Recognition of a Smittium glutaredoxin domain by a designed minibinder

A tyrosine in a loop, just ahead of a Cys-Pro-Tyr-Ser motif, was the landmark of the site on this target, a glutaredoxin domain-containing protein from Smittium. A helical minibinder of 85 residues was modelled against it and altered one substitution at a time, each variant being compared with the best so far, the working design. All structures and effects on binding described here came from computational prediction, and none from an experiment.

Target sequence: MPIRQLIKSLIDKNKVFVFSKSYCPYSDRAKNTLSSLNIPFKSLELDTEQNGPEIQETLYQMTNQRTVPNIFINRQHIGGNDSLNDLVLQDKLKNML

Starting binder sequence: QLEPLSPAEKEFVLRNFARHVVRLARRRGAIDEDSPEGREKIREAMKEAVREAGPEQARFITSEIMDRAYRKVRREFRRWRRRNQ

This is the structural model for those sequences.
Amino acid sequence: MPIRQLIKSLIDKNKVFVFSKSYCPYSDRAKNTLSSLNIPFKSLELDTEQNGPEIQETLYQMTNQRTVPNIFINRQHIGGNDSLNDLVLQDKLKNML
Amino acid sequence: QLEPLSPAEKEFVLRNFARHVVRLARRRGAIDEDSPEGREKIREAMKEAVREAGPEQARFITSEIMDRAYRKVRREFRRWRRRNQ
């Protein structure tokens, strides 16, 4: 399966999706923020995936973001932990769900 | 957005952070990165190292630095394991 198609499928099937790495505390913070707000999400730990580097590069090509967490809500690229926190502070997050 | 770090600053942060992670991982009992247990101890050491830096210093431990450090730390444990077999 092409990597771009895989990424789109994950984003389509999950209203909130977090591309993550298991060693990354910033990914943990994003997940904890979502959990604390009772927002369901799914995630993929790129460091444990055999094709993780290819996924990360393809995400960069699609979004201009190479870093994790790389967050999608309702098919839209949100950004990383700082972007998620901004939406929470602006009380805009629930409107996207 | 993020504060830009010069290449020299990035290398300084990377070197010190990775060295600290190796120390913490070994304290947790990590002896290799080939086992799930060893990888878990390394991952937890990464998180502990950021926590120990505190909020002011952690600003410079960006996701880029984290990725580079993780690879560097794993290489160190692979080299250590080979020498001790």
């Amino acid at each position: 399966m092409p990597i771009r198609q895989l990424i789109k499928s994950l984003i389509d099937k999950n209203k909130v999706f977090v591309f993550s790495k298991s060693y990354c505390p910033y990914s943990d913070r994003a997940k904890n923020t979502l959990s604390s707000l009772n927002i369901p999400f799914k995630s993929l730990e790129l460091d444990t995936e055999q094709n993780g580097p290819e996924i990360q590069e393809t995400l960069y090509q699609m979004t201009n973001q190479r870093t994790v967490p790389n967050i999608f809500i309702n098919r839209q690229h949100i950004g990383g932990n700082d972007s998620l926190n901004d939406l929470v502070l602006q009380d805009k997050l629930k409107n996207m769900l | 957005q993020l504060e830009p770090l010069s290449p020299a600053e990035k290398e300084f942060v990377l070197r010190n952070f990775a060295r600290h992670v190796v120390r913490l991982a070994r304290r947790r009992g990590a002896i290799d990165e080939d086992s799930p247990e060893g990888r878990e101890k390394i991952r937890e050491a990464m998180k502990e190292a950021v926590r120990e830096a505190g909020p002011e210093q952690a600003r410079f431990i960006t996701s880029e630095i984290m990725d580079r450090a993780y690879r560097k730390v794993r290489r160190e444990f692979r080299r250590w394991r080979r020498r001790n077999q």

That tyrosine, target Tyr23, began among binder Arg43, Met46 and Lys47 from helix 2 and Met66, Asp67 and Tyr70 from helix 4. Beside it, target Pro25 and Tyr26 offered a largely nonpolar surface, and Tyr26 hydrogen-bonded to the binder's backbone at Ala58 and Ile61. Target Lys21 and Asp28 supplied charged partners, while Thr67 and Val68 extended the site into another target loop.

The first round tried D67W in binder helix 4, and the variant was predicted to bind far worse. The aspartate had lain against target Lys21, forming a salt bridge with it and a hydrogen bond with target Tyr23. With tryptophan, no reliable binding arrangement emerged. The bulky, neutral indole probably could not stand in for a carboxylate between these partners, and Asp67 was retained.

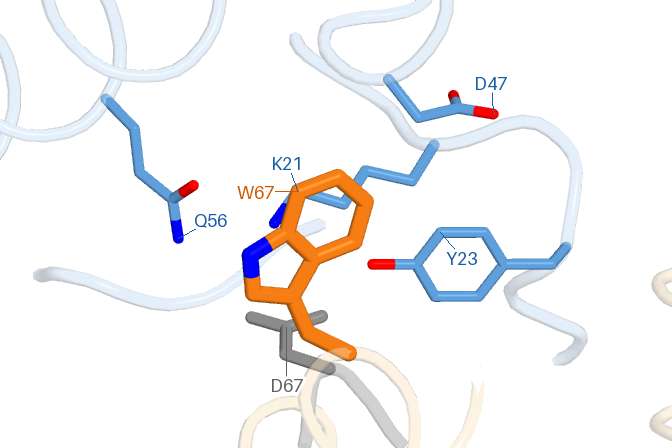
D67W laid onto the earlier pose, with the old side chain gray, the new one orange, and target Lys21, Tyr23, Asp47 and Gln56 blue. Dashes in these pictures mark polar contacts in a single prediction; the discussion ignores those that don't recur across predictions.

R28F, in binder helix 1, also ranked far lower and was discarded. The arginine had made no consistent contact with the target, yet the variant could not be placed with confidence. The contacts did not explain this, although exchanging a charge for an aromatic ring may have disturbed the binder's own fold.

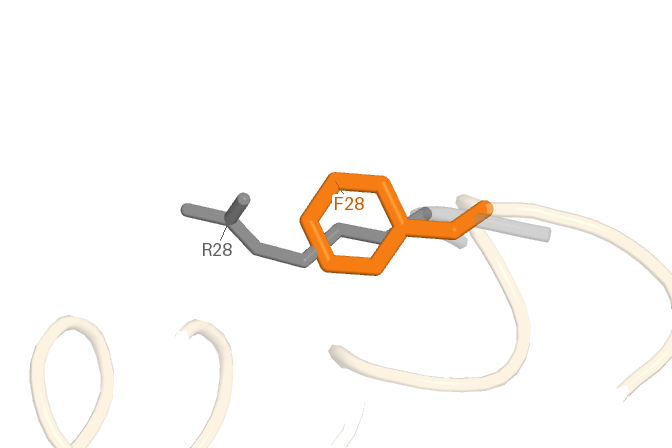
R28F laid onto the earlier pose, with no target residue near enough to draw.

The third round brought R43Y to binder helix 2, a substitution computed to be unfavorable. Arg43 had hydrogen-bonded to target Ser22 while resting against both Ser22 and Tyr23, whereas the tyrosine variant had no well-defined placement. A rigid ring was perhaps unable to combine packing and hydrogen bonding as the long, flexible arginine had. Arg43 stayed.

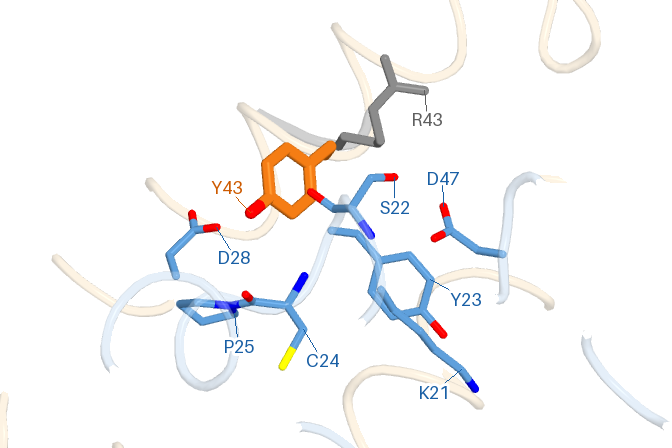
R43Y superimposed on the earlier pose, near target residues including Ser22, Tyr23 and Asp28.

With R19E in helix 1, the binder was predicted to bind better. Neither the arginine nor the glutamate engaged the target consistently, so direct contacts offered no explanation. Reversing a charge may have eased repulsion within this arginine-rich binder. The variant became the working design.

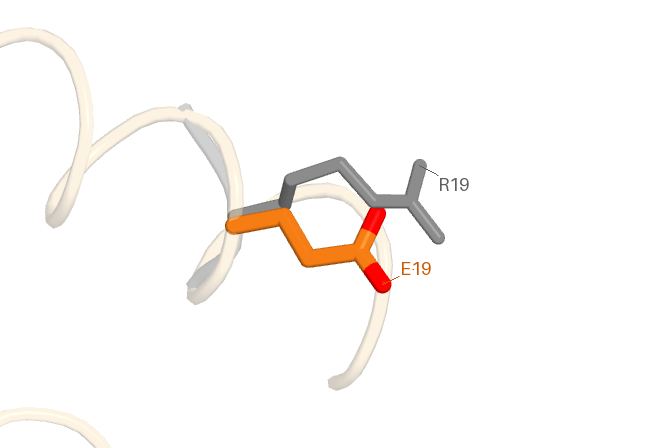
R19E, with no target residue close enough to be shown.

T62P, in the binder loop leading into helix 4, ranked lower. The threonine had had no regular target partner, and the proline only grazed target Tyr26. Elsewhere, binder Lys47, Glu64 and Met66 gained packing against target Asp28, Thr67 and Cys24, respectively. However, binder Lys47 lost its contact with target Tyr23 and its hydrogen bond to the Ser22 backbone, and binder Ser63 lost its bond to the backbone of target Val68. Proline's restricted geometry plausibly nudged the neighboring helices, trading hydrogen bonds for less useful packing. Thr62 was kept.

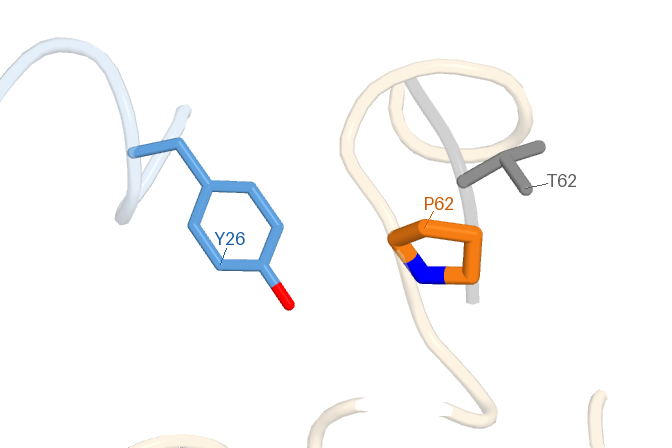
T62P beside target Tyr26.

The sixth round introduced V50F in binder helix 2 and was computed to be favorable. Valine had reached only target Pro25, while phenylalanine lay against both Pro25 and Tyr26. Aromatic faces pair well with proline rings and with other aromatics, so fuller coverage of this nonpolar patch was the likely benefit. Phe50 joined Glu19 in the working design.

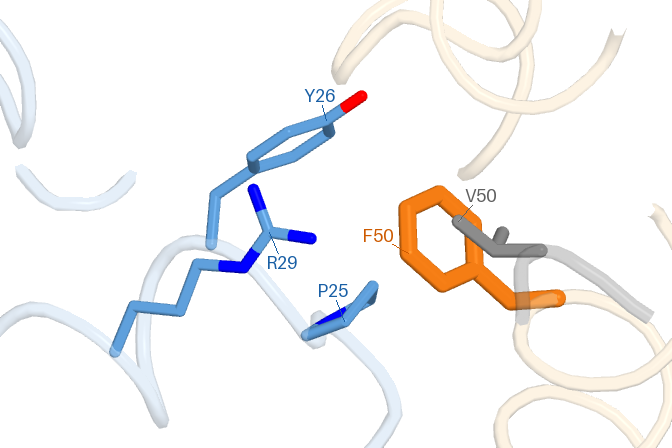
V50F with target Pro25, Tyr26 and Arg29.

M66L, in binder helix 4, ranked higher and was carried forward. Methionine had touched target Tyr23 and Pro25; leucine kept Pro25 and exchanged Tyr23 for Tyr26. It therefore shared the patch covered by binder Phe50. The branched side chain may have fitted this cluster more snugly, with less flexibility to give up on binding.

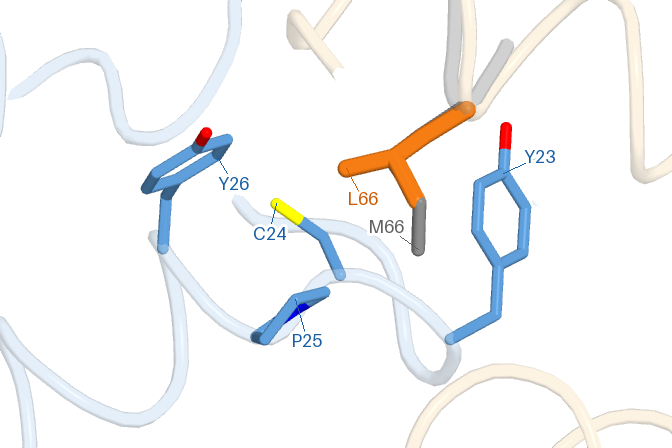
M66L with target Tyr23, Cys24, Pro25 and Tyr26.

Next came I61M, in the binder loop before helix 4, which was predicted to bind far worse. Both residues hydrogen-bonded to target Tyr26 through their backbone, leaving the result unexplained by contacts. Isoleucine, branched close to the main chain, may have supported the loop's shape in a way methionine did not. The working design kept Ile61.

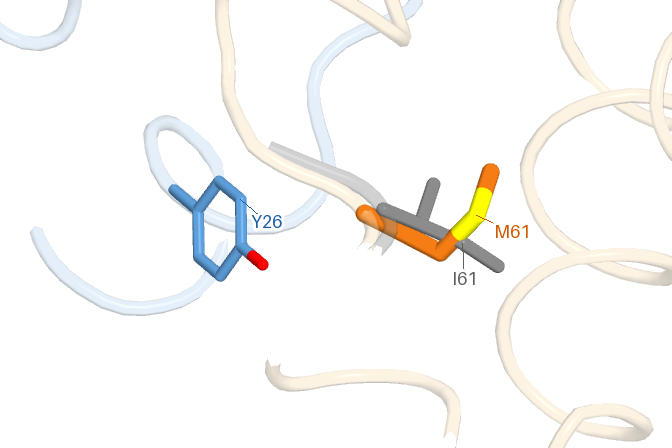
I61M next to target Tyr26.

Round nine returned to binder position 66 with L66V, and the variant ranked lower. Where leucine had met target Pro25 and Tyr26, valine met Tyr23 and Pro25, as methionine had. Both residues that missed Tyr26 thus ranked below leucine, suggesting that contact with this ring mattered here. Valine was not adopted.

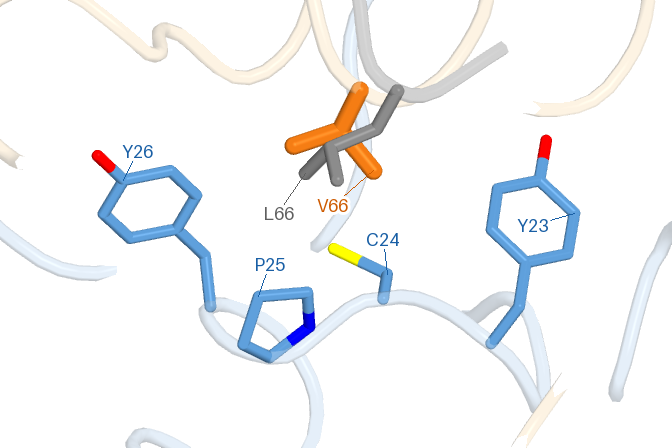
L66V facing target Tyr23, Cys24, Pro25 and Tyr26.

At the same position, L66W was computed to be strongly unfavorable. Leucine's packing against target Pro25 and Tyr26 gave way to a complex too uncertain to interpret. The indole was probably too large for the space. Taken together, the variants pointed to a requirement for size and shape beyond simple hydrophobicity, and Leu66 remained.

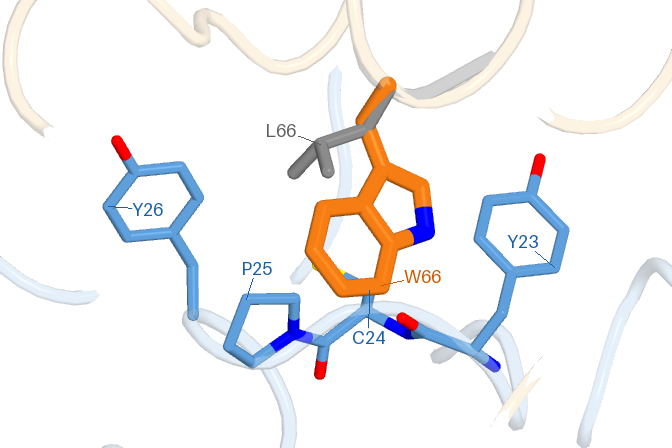
L66W laid onto the earlier pose, with target Tyr23, Cys24, Pro25 and Tyr26.

The substitution K47H, in binder helix 2, ranked far lower. Lysine had hydrogen-bonded to the backbone of target Ser22, leaned on Tyr23 and formed a salt bridge with target Asp28. Histidine preserved the Ser22 and Tyr23 contacts and added Pro25, but the salt bridge disappeared. The binder also shifted, and its Arg43 lost the hydrogen bond to target Ser22. Being shorter and mostly uncharged, histidine presumably lacked the ion pairing that helped position this helix. Lys47 was left in place.

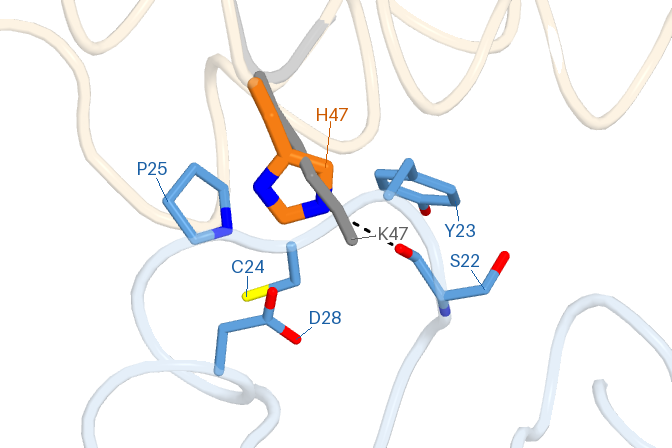
K47H among target Ser22, Tyr23, Cys24, Pro25 and Asp28.

In round twelve, the binder carrying D67Y was predicted to bind far worse and was set aside. The tyrosine merely brushed target Lys21 and Tyr23, where aspartate had made its salt bridge and hydrogen bond. Binder Leu66 gained contact with target Tyr23, but binder Ser63 lost its bond to the backbone of target Val68. As with tryptophan, a large neutral ring seemed ill suited to this polar spot.

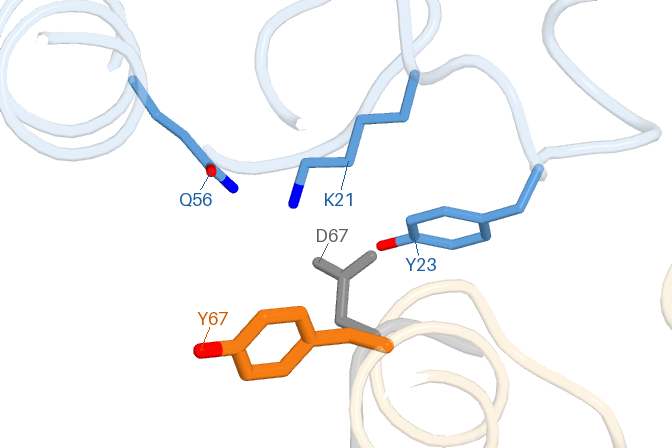
D67Y with target Lys21, Tyr23 and Gln56.

Y70L, a turn further along binder helix 4, was computed to be highly unfavorable. Leucine still rested against target Tyr23, as the tyrosine had, and the only contact lost was the packing of binder Asp67 against target Lys21. That small difference hardly accounted for the size of the drop. Target Tyr23 may have been better matched by a broad aromatic partner, and binder Tyr70 was retained.

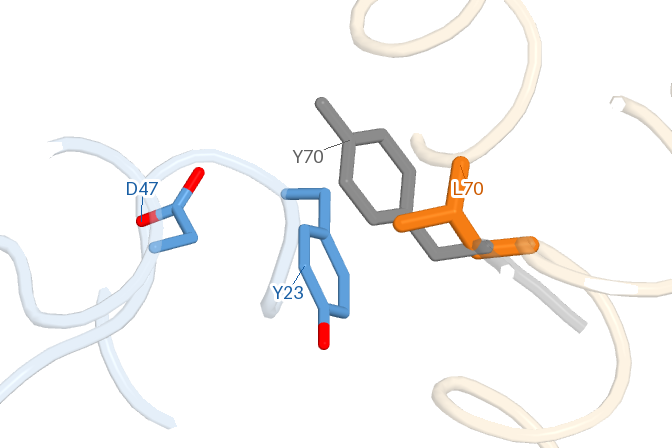
Y70L with target Tyr23 and Asp47.

S63N, at the start of binder helix 4, ranked higher. Like serine, asparagine sat against target Thr67 and hydrogen-bonded to the backbone of Val68. Elsewhere, binder Lys47 gained packing against target Asp28, while binder Asp67 lost packing against target Lys21 but kept the salt bridge. The contacts gave no clear reason for the gain, though the longer amide may have met the backbone with better geometry. Asn63 entered the working design.

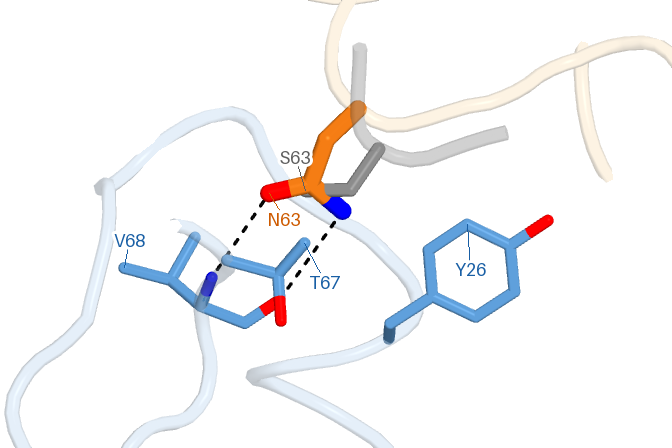
S63N with target Tyr26, Thr67 and Val68.

Round fifteen made the binder substitution D67E, which was predicted to bind worse. Glutamate maintained the salt bridge to target Lys21 but lost the hydrogen bond to target Tyr23. The penalty was milder than those of the aromatic replacements, suggesting that negative charge met part of the requirement and aspartate's shorter reach met the rest. Asp67 stayed.

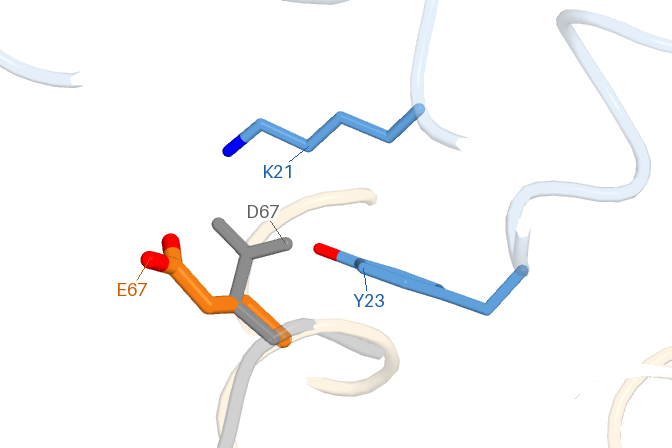
D67E with target Lys21 and Tyr23.

F50R, in binder helix 2, ranked far lower and was dropped. Phenylalanine had covered target Pro25 and Tyr26, whereas arginine found no lasting contact and the binder adopted a different pose. A strongly hydrated, charged side chain was probably a poor match for a patch that had accepted valine and favored phenylalanine.

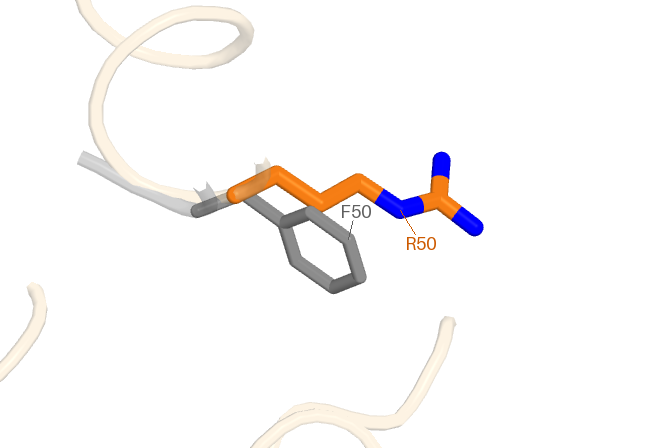
F50R with the old binder laid onto the new pose and no target residue near enough to draw.

The best design overall combined R19E, V50F, S63N and M66L. It was predicted to bind far better than the starting binder, and its interface was modelled with confidence.

Final binder sequence: QLEPLSPAEKEFVLRNFAEHVVRLARRRGAIDEDSPEGREKIREAMKEAFREAGPEQARFITNEILDRAYRKVRREFRRWRRRNQ

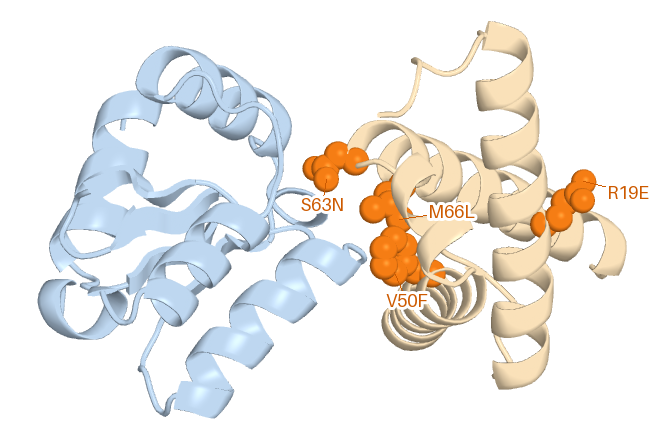
The whole final complex, with the target pale blue, the binder pale orange, and the side chains changed by R19E, V50F, S63N and M66L as orange spheres.

The predictions favored a binder that covered the target's rings with closely fitting side chains. Target Pro25 and Tyr26 were best served by an aromatic residue at binder position 50 and a medium-sized, branched leucine at 66. Target Tyr23 was surrounded by binder Met46, the long side chains of Arg43 and Lys47, and the ring of Tyr70, for which leucine was a poor substitute.

Around this center, the predictions favored polar residues of matching charge and reach: binder Asp67 for target Lys21 and Tyr23, binder Lys47 for target Asp28 and the Ser22 backbone, binder Arg43 for target Ser22, and binder Asn63 for target Thr67 and the Val68 backbone. The binder's backbone at Ala58 and Ile61 provided hydrogen bonds to target Tyr26. Away from the interface, binder Glu19 and Arg28 were preferred for reasons the contacts did not reveal.

The binder changes to avoid, by the same predictions, were rings in place of the charged residues at 43, 47 and 67, arginine at 50, a side chain too small or too large at 66, and methionine at 61 or proline at 62 in the loop before helix 4.